Substitutions in a nanobody designed against a Pseudomonas DUF3077 protein

The target was a DUF3077 domain-containing protein from an unclassified Pseudomonas.

Target sequence, possibly a single domain: MEGDDNVGEAKAVTAGELVIILGQYHSAIARLGSGIISLSGALKHSEDVDVKQAADEAWVKLNEFIDCMEGVADGLNALTQKKEA

Starting nanobody, numbered sequentially: DVQLVESGGGLVQPGGSLRLSCAASGRTSSIRAMGWFRQAPGKAREFVVAIARSGITNDAVSLEGRFTISRDNAKNTVYLQINSLRPEDTAVYYCASNTKGSGLLGQGIDDYDYWGQGTLVTVSS

Predicted complex (target, then binder):
Amino acid sequence: MEGDDNVGEAKAVTAGELVIILGQYHSAIARLGSGIISLSGALKHSEDVDVKQAADEAWVKLNEFIDCMEGVADGLNALTQKKEA
Amino acid sequence: DVQLVESGGGLVQPGGSLRLSCAASGRTSSIRAMGWFRQAPGKAREFVVAIARSGITNDAVSLEGRFTISRDNAKNTVYLQINSLRPEDTAVYYCASNTKGSGLLGQGIDDYDYWGQGTLVTVSS
């Protein structure tokens, strides 16, 4: 009477299935980052110097995030779509 | 090394929508980001939006979310969807690409090294 919860026969996750899940996470993170970039851009126009300074500091970290995500995209492309330059 | 060809410009009525396309060719593997600028008569060329290969975007806040960039990585093509068109959106729209190592989603003209010839969007009643 087992197998109702698939406890008796787990199937291995294929590399293709894993890349699909990672691509979904990548896409969600990219959309979140895009929202934060827009917010930082709006805050850079604040007349409150502390707010503007916080936006500038966030931009430095956002540039690092952008670079990191380019590396993730390159890796995903290499696994699924390594096409001609 | 990189050629950019815009299309989709034309005459539209206020409140309408328009979709611009930019197809990249040549050494497209060197492209790190693509974006759109526009230049209205008598004004400086201004940043609209850009998108990185990762899908991260930088949108000009002043455009109030009416401009949406998307890309088709398989075709090396980016699109600009323009909604709720206003007469002040009348401009030549330029596609640009960034093949440099840094400043991928910058808003400055100097952040982009290859440009298309532009496509005219006219919004009039």

All structures and binding changes described here were computational predictions rather than experimental observations.

Round 1 introduced R53F into CDR2, and the variant was predicted to bind more tightly than the starting nanobody. R53 had formed a salt bridge with target D74, whereas the phenyl ring lay against target A73 and N77. Binder R32 in CDR1 meanwhile gained salt bridges to target E70 and D74, suggesting that the ring added packing while another arginine served the acidic patch. This variant became the reference, the best design so far.

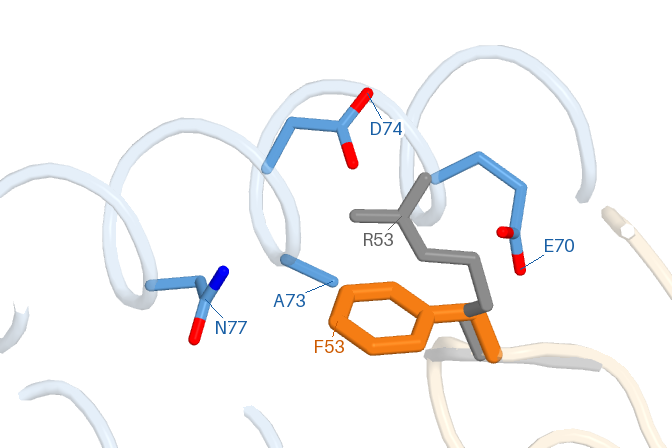
R53F beside target E70, A73, D74 and N77, with the old side chain gray, the new one orange and target residues blue. These views use one predicted model apiece and draw its polar contacts as dashes; only those that persist from model to model count as bonds in the text.

In round 2, F53R+N58L was predicted to be very harmful. In the reference, F53 contacted target A73 and N77, and N58 in CDR2 contacted target I37. The variant could not be placed reliably, so its contacts offered no explanation, and it was dropped.

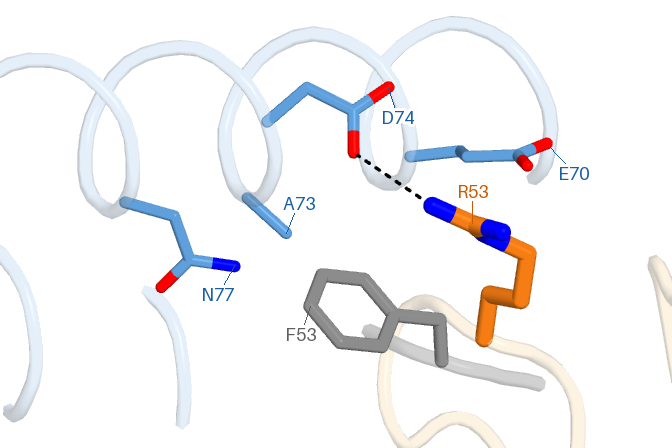
F53R near target E70, A73, D74 and N77.

Round 3 combined T57I+S102R, which was predicted to be helpful. In CDR2, I57 kept the backbone hydrogen bond to target S34 but lacked the additional bond made by threonine. Position 102 in CDR3 had no stable target contact before or after. The contacts did not explain the gain, and both substitutions entered the reference.

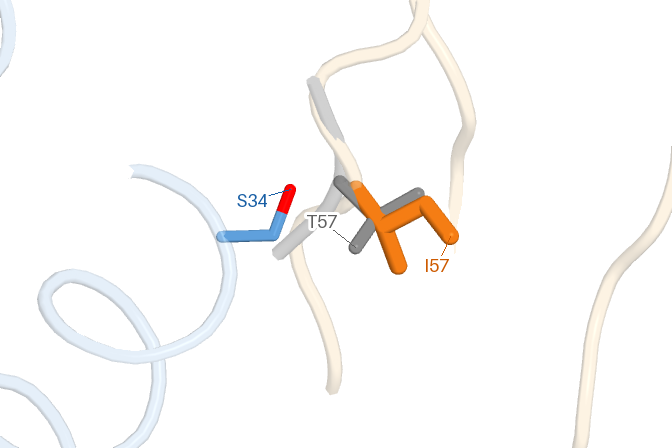
T57I beside target S34.

With F53R+I56M, round 4 was predicted to give much weaker binding. Arginine traded the ring's packing for a salt bridge to target D74. In CDR2, M56 retained the contacts of isoleucine with the hydrophobic target patch of A30, F65, I66 and M69, and also reached target G33. Reversing round 1 probably contributed, leaving the effect of methionine unresolved. Neither change was kept.

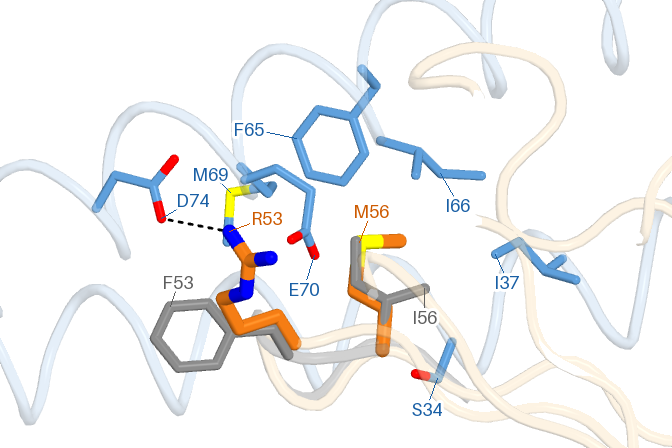
F53R+I56M with target S34, I37, F65, I66, M69, E70 and D74.

The round 5 pair, N58I+L104H, was predicted to be strongly harmful and was discarded. I58 did not maintain the contact of asparagine with target I37. In CDR3, L104 had rested on target I66 and E70, while histidine only grazed target N63 and I66, perhaps because a polar ring suited this surface less well.

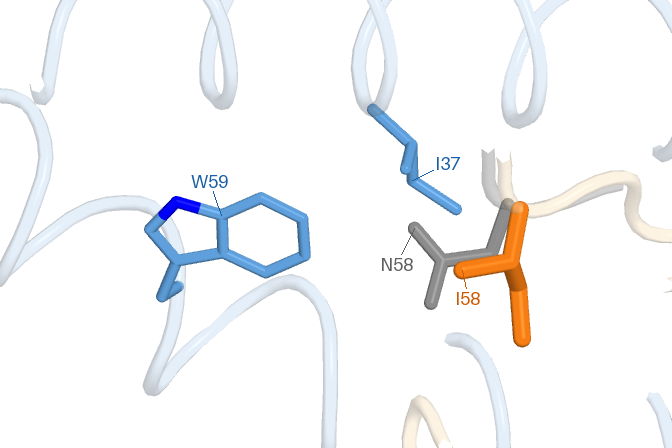
N58I near target I37 and W59.

Round 6 tested S54Y+I56S in CDR2, and far weaker binding was predicted. S54 had made backbone hydrogen bonds to target H26 and E70, a further hydrogen bond to E70, and packing contacts with target M69 and E70. No dependable complex emerged for the variant. Tyrosine may have crowded this site, while serine would have removed nonpolar bulk from position 56. The reference stood.

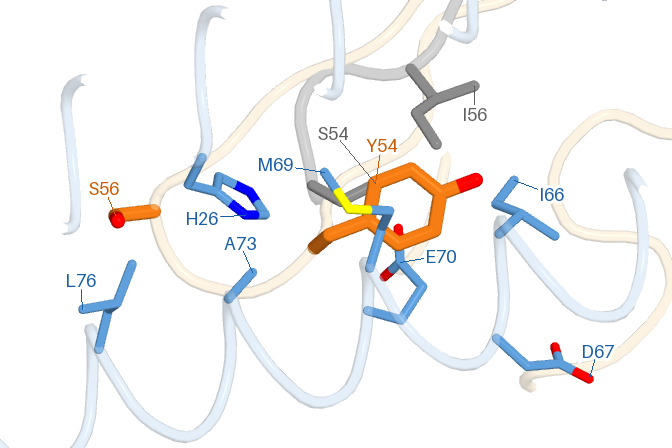
S54Y+I56S overlaid on the reference pose, near target H26, I66, M69 and E70.

In round 7, the R32Y+F53H variant was predicted to bind much more weakly and was set aside. It removed the charge that paired with target E70 and D74 and made the ring facing target A73 and N77 more polar. Either could have mattered, but the new binding geometry was uncertain.

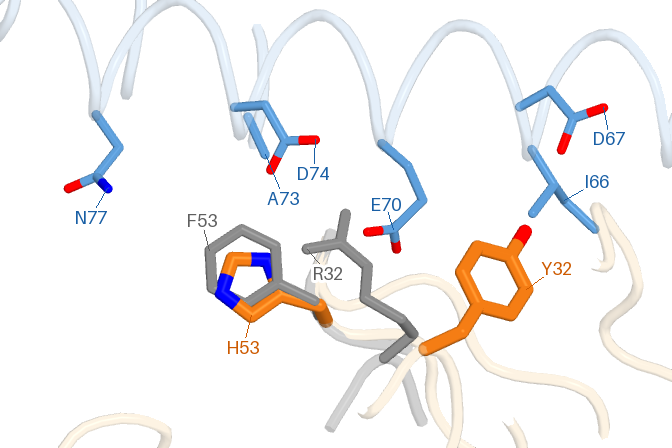
R32Y+F53H with target E70, A73, D74 and N77.

I57Y+L105V followed in round 8 and was predicted to be very harmful. I57 had bonded to target S34 through the backbone, and L105 in CDR3 had nestled among target I37, W59, L62, N63 and I66. The shorter valine might not have spanned that largely hydrophobic surface, although no reliable pose was available to check this. The reference was unchanged.

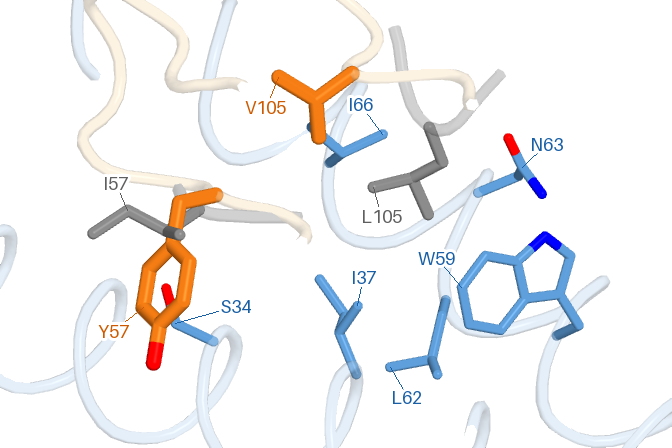
I57Y+L105V overlaid on the reference pose, with target S34, I37, W59, L62, N63 and I66.

Round 9 made the single CDR2 substitution D59E, which was predicted to weaken binding greatly and was not retained. D59 had only brushed target S38, and the variant had no trustworthy placement. So light a contact did not explain why one extra methylene group, with the charge preserved, cost so much.

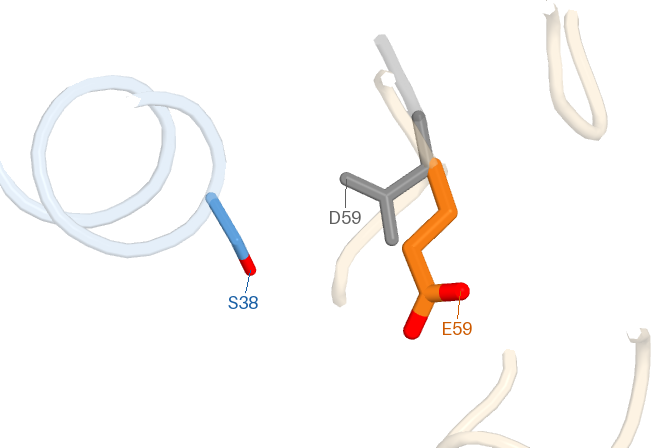
D59E beside target S38.

For A52I+N58V in round 10, the prediction was tighter binding. A52 in CDR2 had scarcely reached target I66 and E70, whereas isoleucine packed against both. V58 preserved the contact with target I37, now through a nonpolar side chain. Better filling at 52 or a better chemical match at 58 could have accounted for the gain, and both were carried forward.

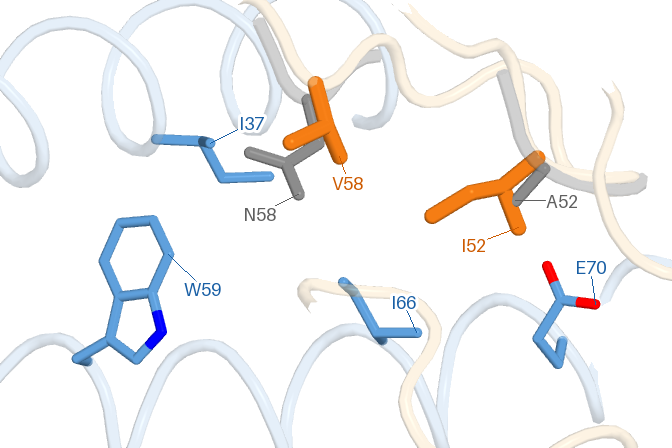
A52I+N58V with target I37, W59, I66 and E70.

Round 11 examined S54Q+I56V, a pair predicted to be highly harmful. It lengthened the small residue bonded to target H26 and E70 and shortened the one covering the hydrophobic patch around target M69. The variant's position was unresolved, so a poorer steric fit remained an inference. Both changes were dropped.

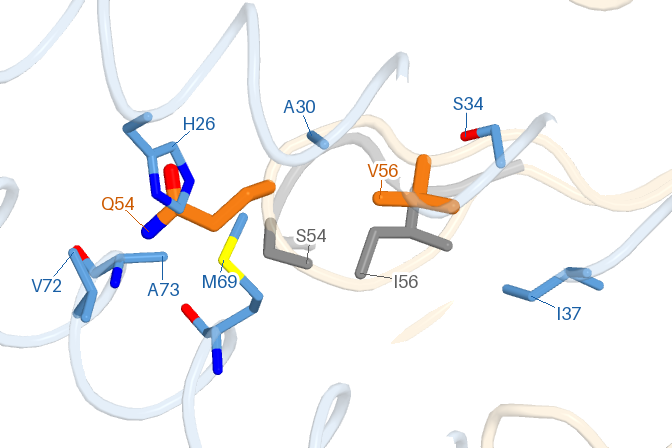
S54Q+I56V overlaid on the reference pose, near target H26, A30, S34, I37 and M69.

In round 12, F53R+S54Y was predicted to bind far more weakly than the reference, which stayed in place. R53 formed a salt bridge with target E70, and Y54 hydrogen-bonded to it while lying against target H26, A30 and I66, without the former backbone bonds. The nanobody shifted: I56 left target A30 and gained target S34 and I37, V58 reached target W59, and I52 lost target I66 and E70. The new contacts apparently did not make up for the original arrangement.

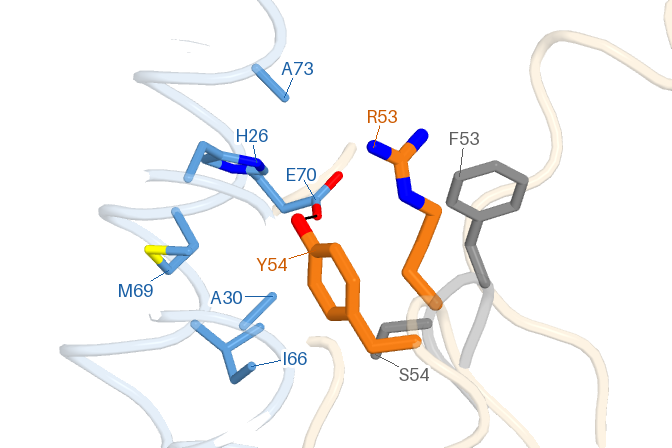
F53R+S54Y with the reference overlaid on the variant's pose, near target H26, A30, I66 and E70.

Round 13 brought I52F+D59Q, which was predicted to be very harmful and was not adopted. F52 still contacted target I66 and E70, but Q59 lost a hydrogen bond to target S38 that D59 made in this reference. Binder L104 also lost target I66 and E70, and binder L105 lost target I37. The larger ring may have displaced CDR3, although round 9 had shown that position 59 was sensitive by itself.

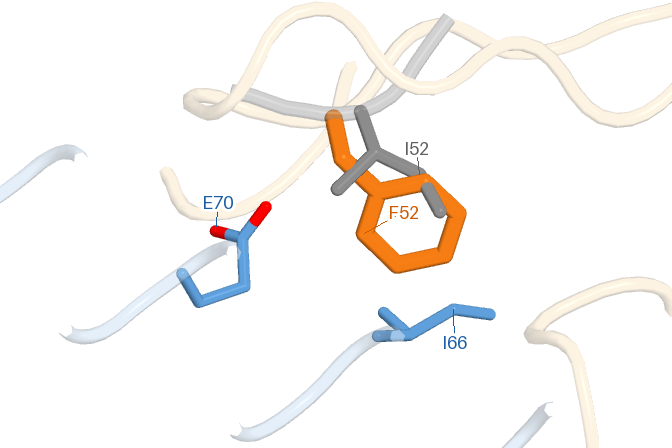
I52F beside target I66 and E70.

The substitutions in round 14 were I52E+F53L, and predicted binding fell sharply. No credible pose was obtained. Glutamate would have put a negative charge where isoleucine met hydrophobic I66 and acidic E70 of the target, and leucine removed the ring from target A73 and N77. Neither was kept.

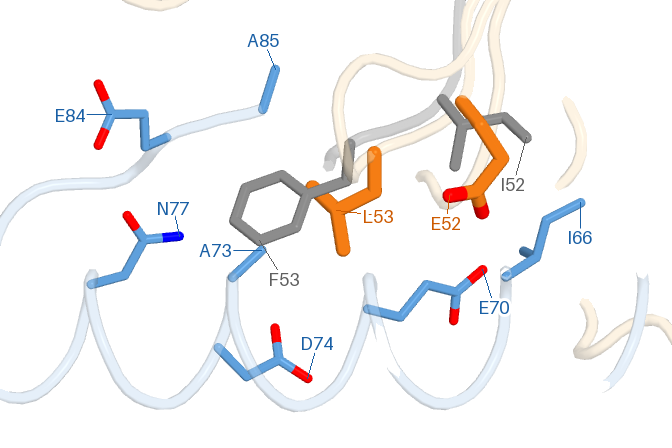
I52E+F53L with target I66, E70, A73, D74 and N77.

Round 15 tried I52L+V58I, which was predicted to be helpful and became the reference. L52 kept the contact with target I66 but not E70, and I58 met target I37 as valine had. The contacts alone did not explain the improvement, which may have reflected side-chain shape. The acceptance of I58 here suggested that L104H, or the different background, lay behind the loss in round 5.

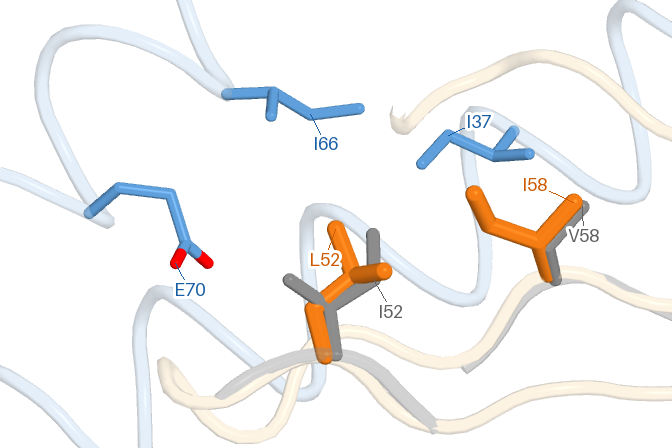
I52L+V58I with target I37, I66 and E70.

In round 16, S54Y+I56T gave much weaker predicted binding and was rejected. As in round 6, a bulky ring replaced the serine bonded to target H26 and E70, and a smaller, polar residue replaced the isoleucine on the hydrophobic patch. Similar problems plausibly applied, though the complex could not be modelled with confidence.

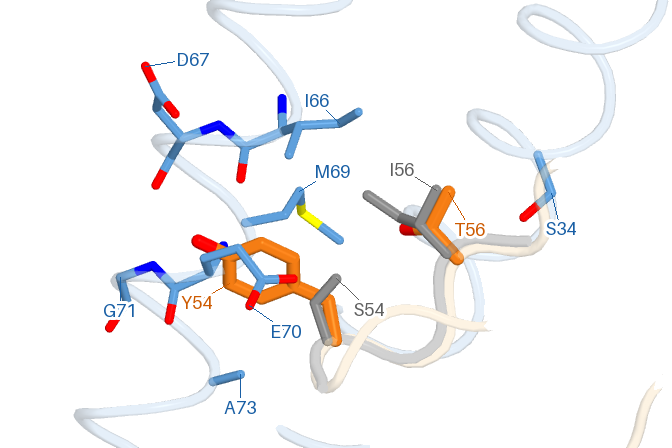
S54Y+I56T overlaid on the reference pose, near target S34, I66, M69 and E70.

Round 17 paired F53R+L105I and was predicted to be strongly harmful, leaving the reference unchanged. R53 exchanged the ring's packing for salt bridges to target E70 and D74, while I105 lost the leucine's site around target W59 and only skimmed target E70. Binder R32 and R102 gained salt bridges to target D67, but R32 lost target D74 and binder S54 lost its hydrogen bonds to target E70. Additional charge pairs seemed a poor substitute for the lost packing and hydrogen bonds.

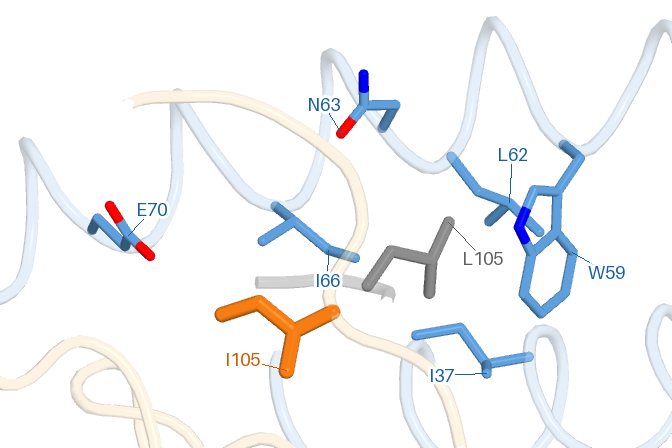
L105I with target I37, W59, L62, N63, I66 and E70.

The best design overall came from round 15 and carried A52L+R53F+T57I+N58I+S102R. It was predicted to bind far more tightly than the starting nanobody, with a confidently modelled interface.

Final sequence: DVQLVESGGGLVQPGGSLRLSCAASGRTSSIRAMGWFRQAPGKAREFVVAILFSGIIIDAVSLEGRFTISRDNAKNTVYLQINSLRPEDTAVYYCASNTKGRGLLGQGIDDYDYWGQGTLVTVSS

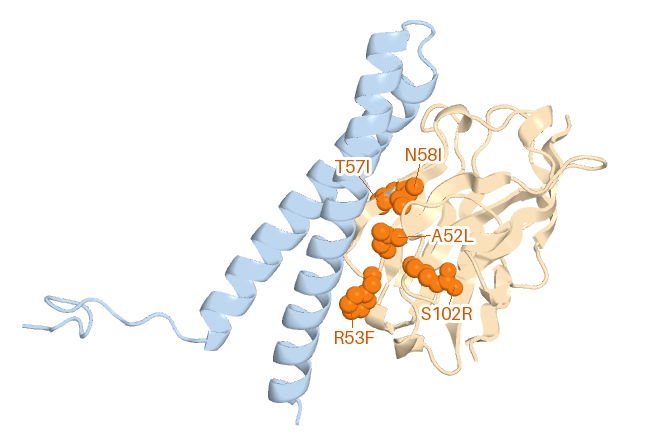
The final complex, with the target pale blue, the binder pale orange and side chains that differ from the start as orange spheres.

Overall, the predictions favored a binder that covered the target's helices with nonpolar side chains from CDR2 and CDR3. These included a medium-sized aliphatic residue at 52 against target I66, phenylalanine at 53 against target A73 and N77, and valine or isoleucine at 58 against target I37. Of these gains, only R53F was isolated. Binder I56 occupied the patch around target F65 and M69, L104 and L105 flanked target I66, and framework V61 rested on target G41 and A42. The favored polar contacts came from a positive R32 paired with target E70 and D74, a small S54 bonded to target H26 and E70, and a backbone bond between position 57 and target S34.

The predictions disfavored arginine at 53 and glutamate in place of D59. On the less certain evidence of paired substitutions, they also argued against larger residues at 54, aromatic or acidic residues at 52, and replacing R32, I56 or either CDR3 leucine at 104 and 105.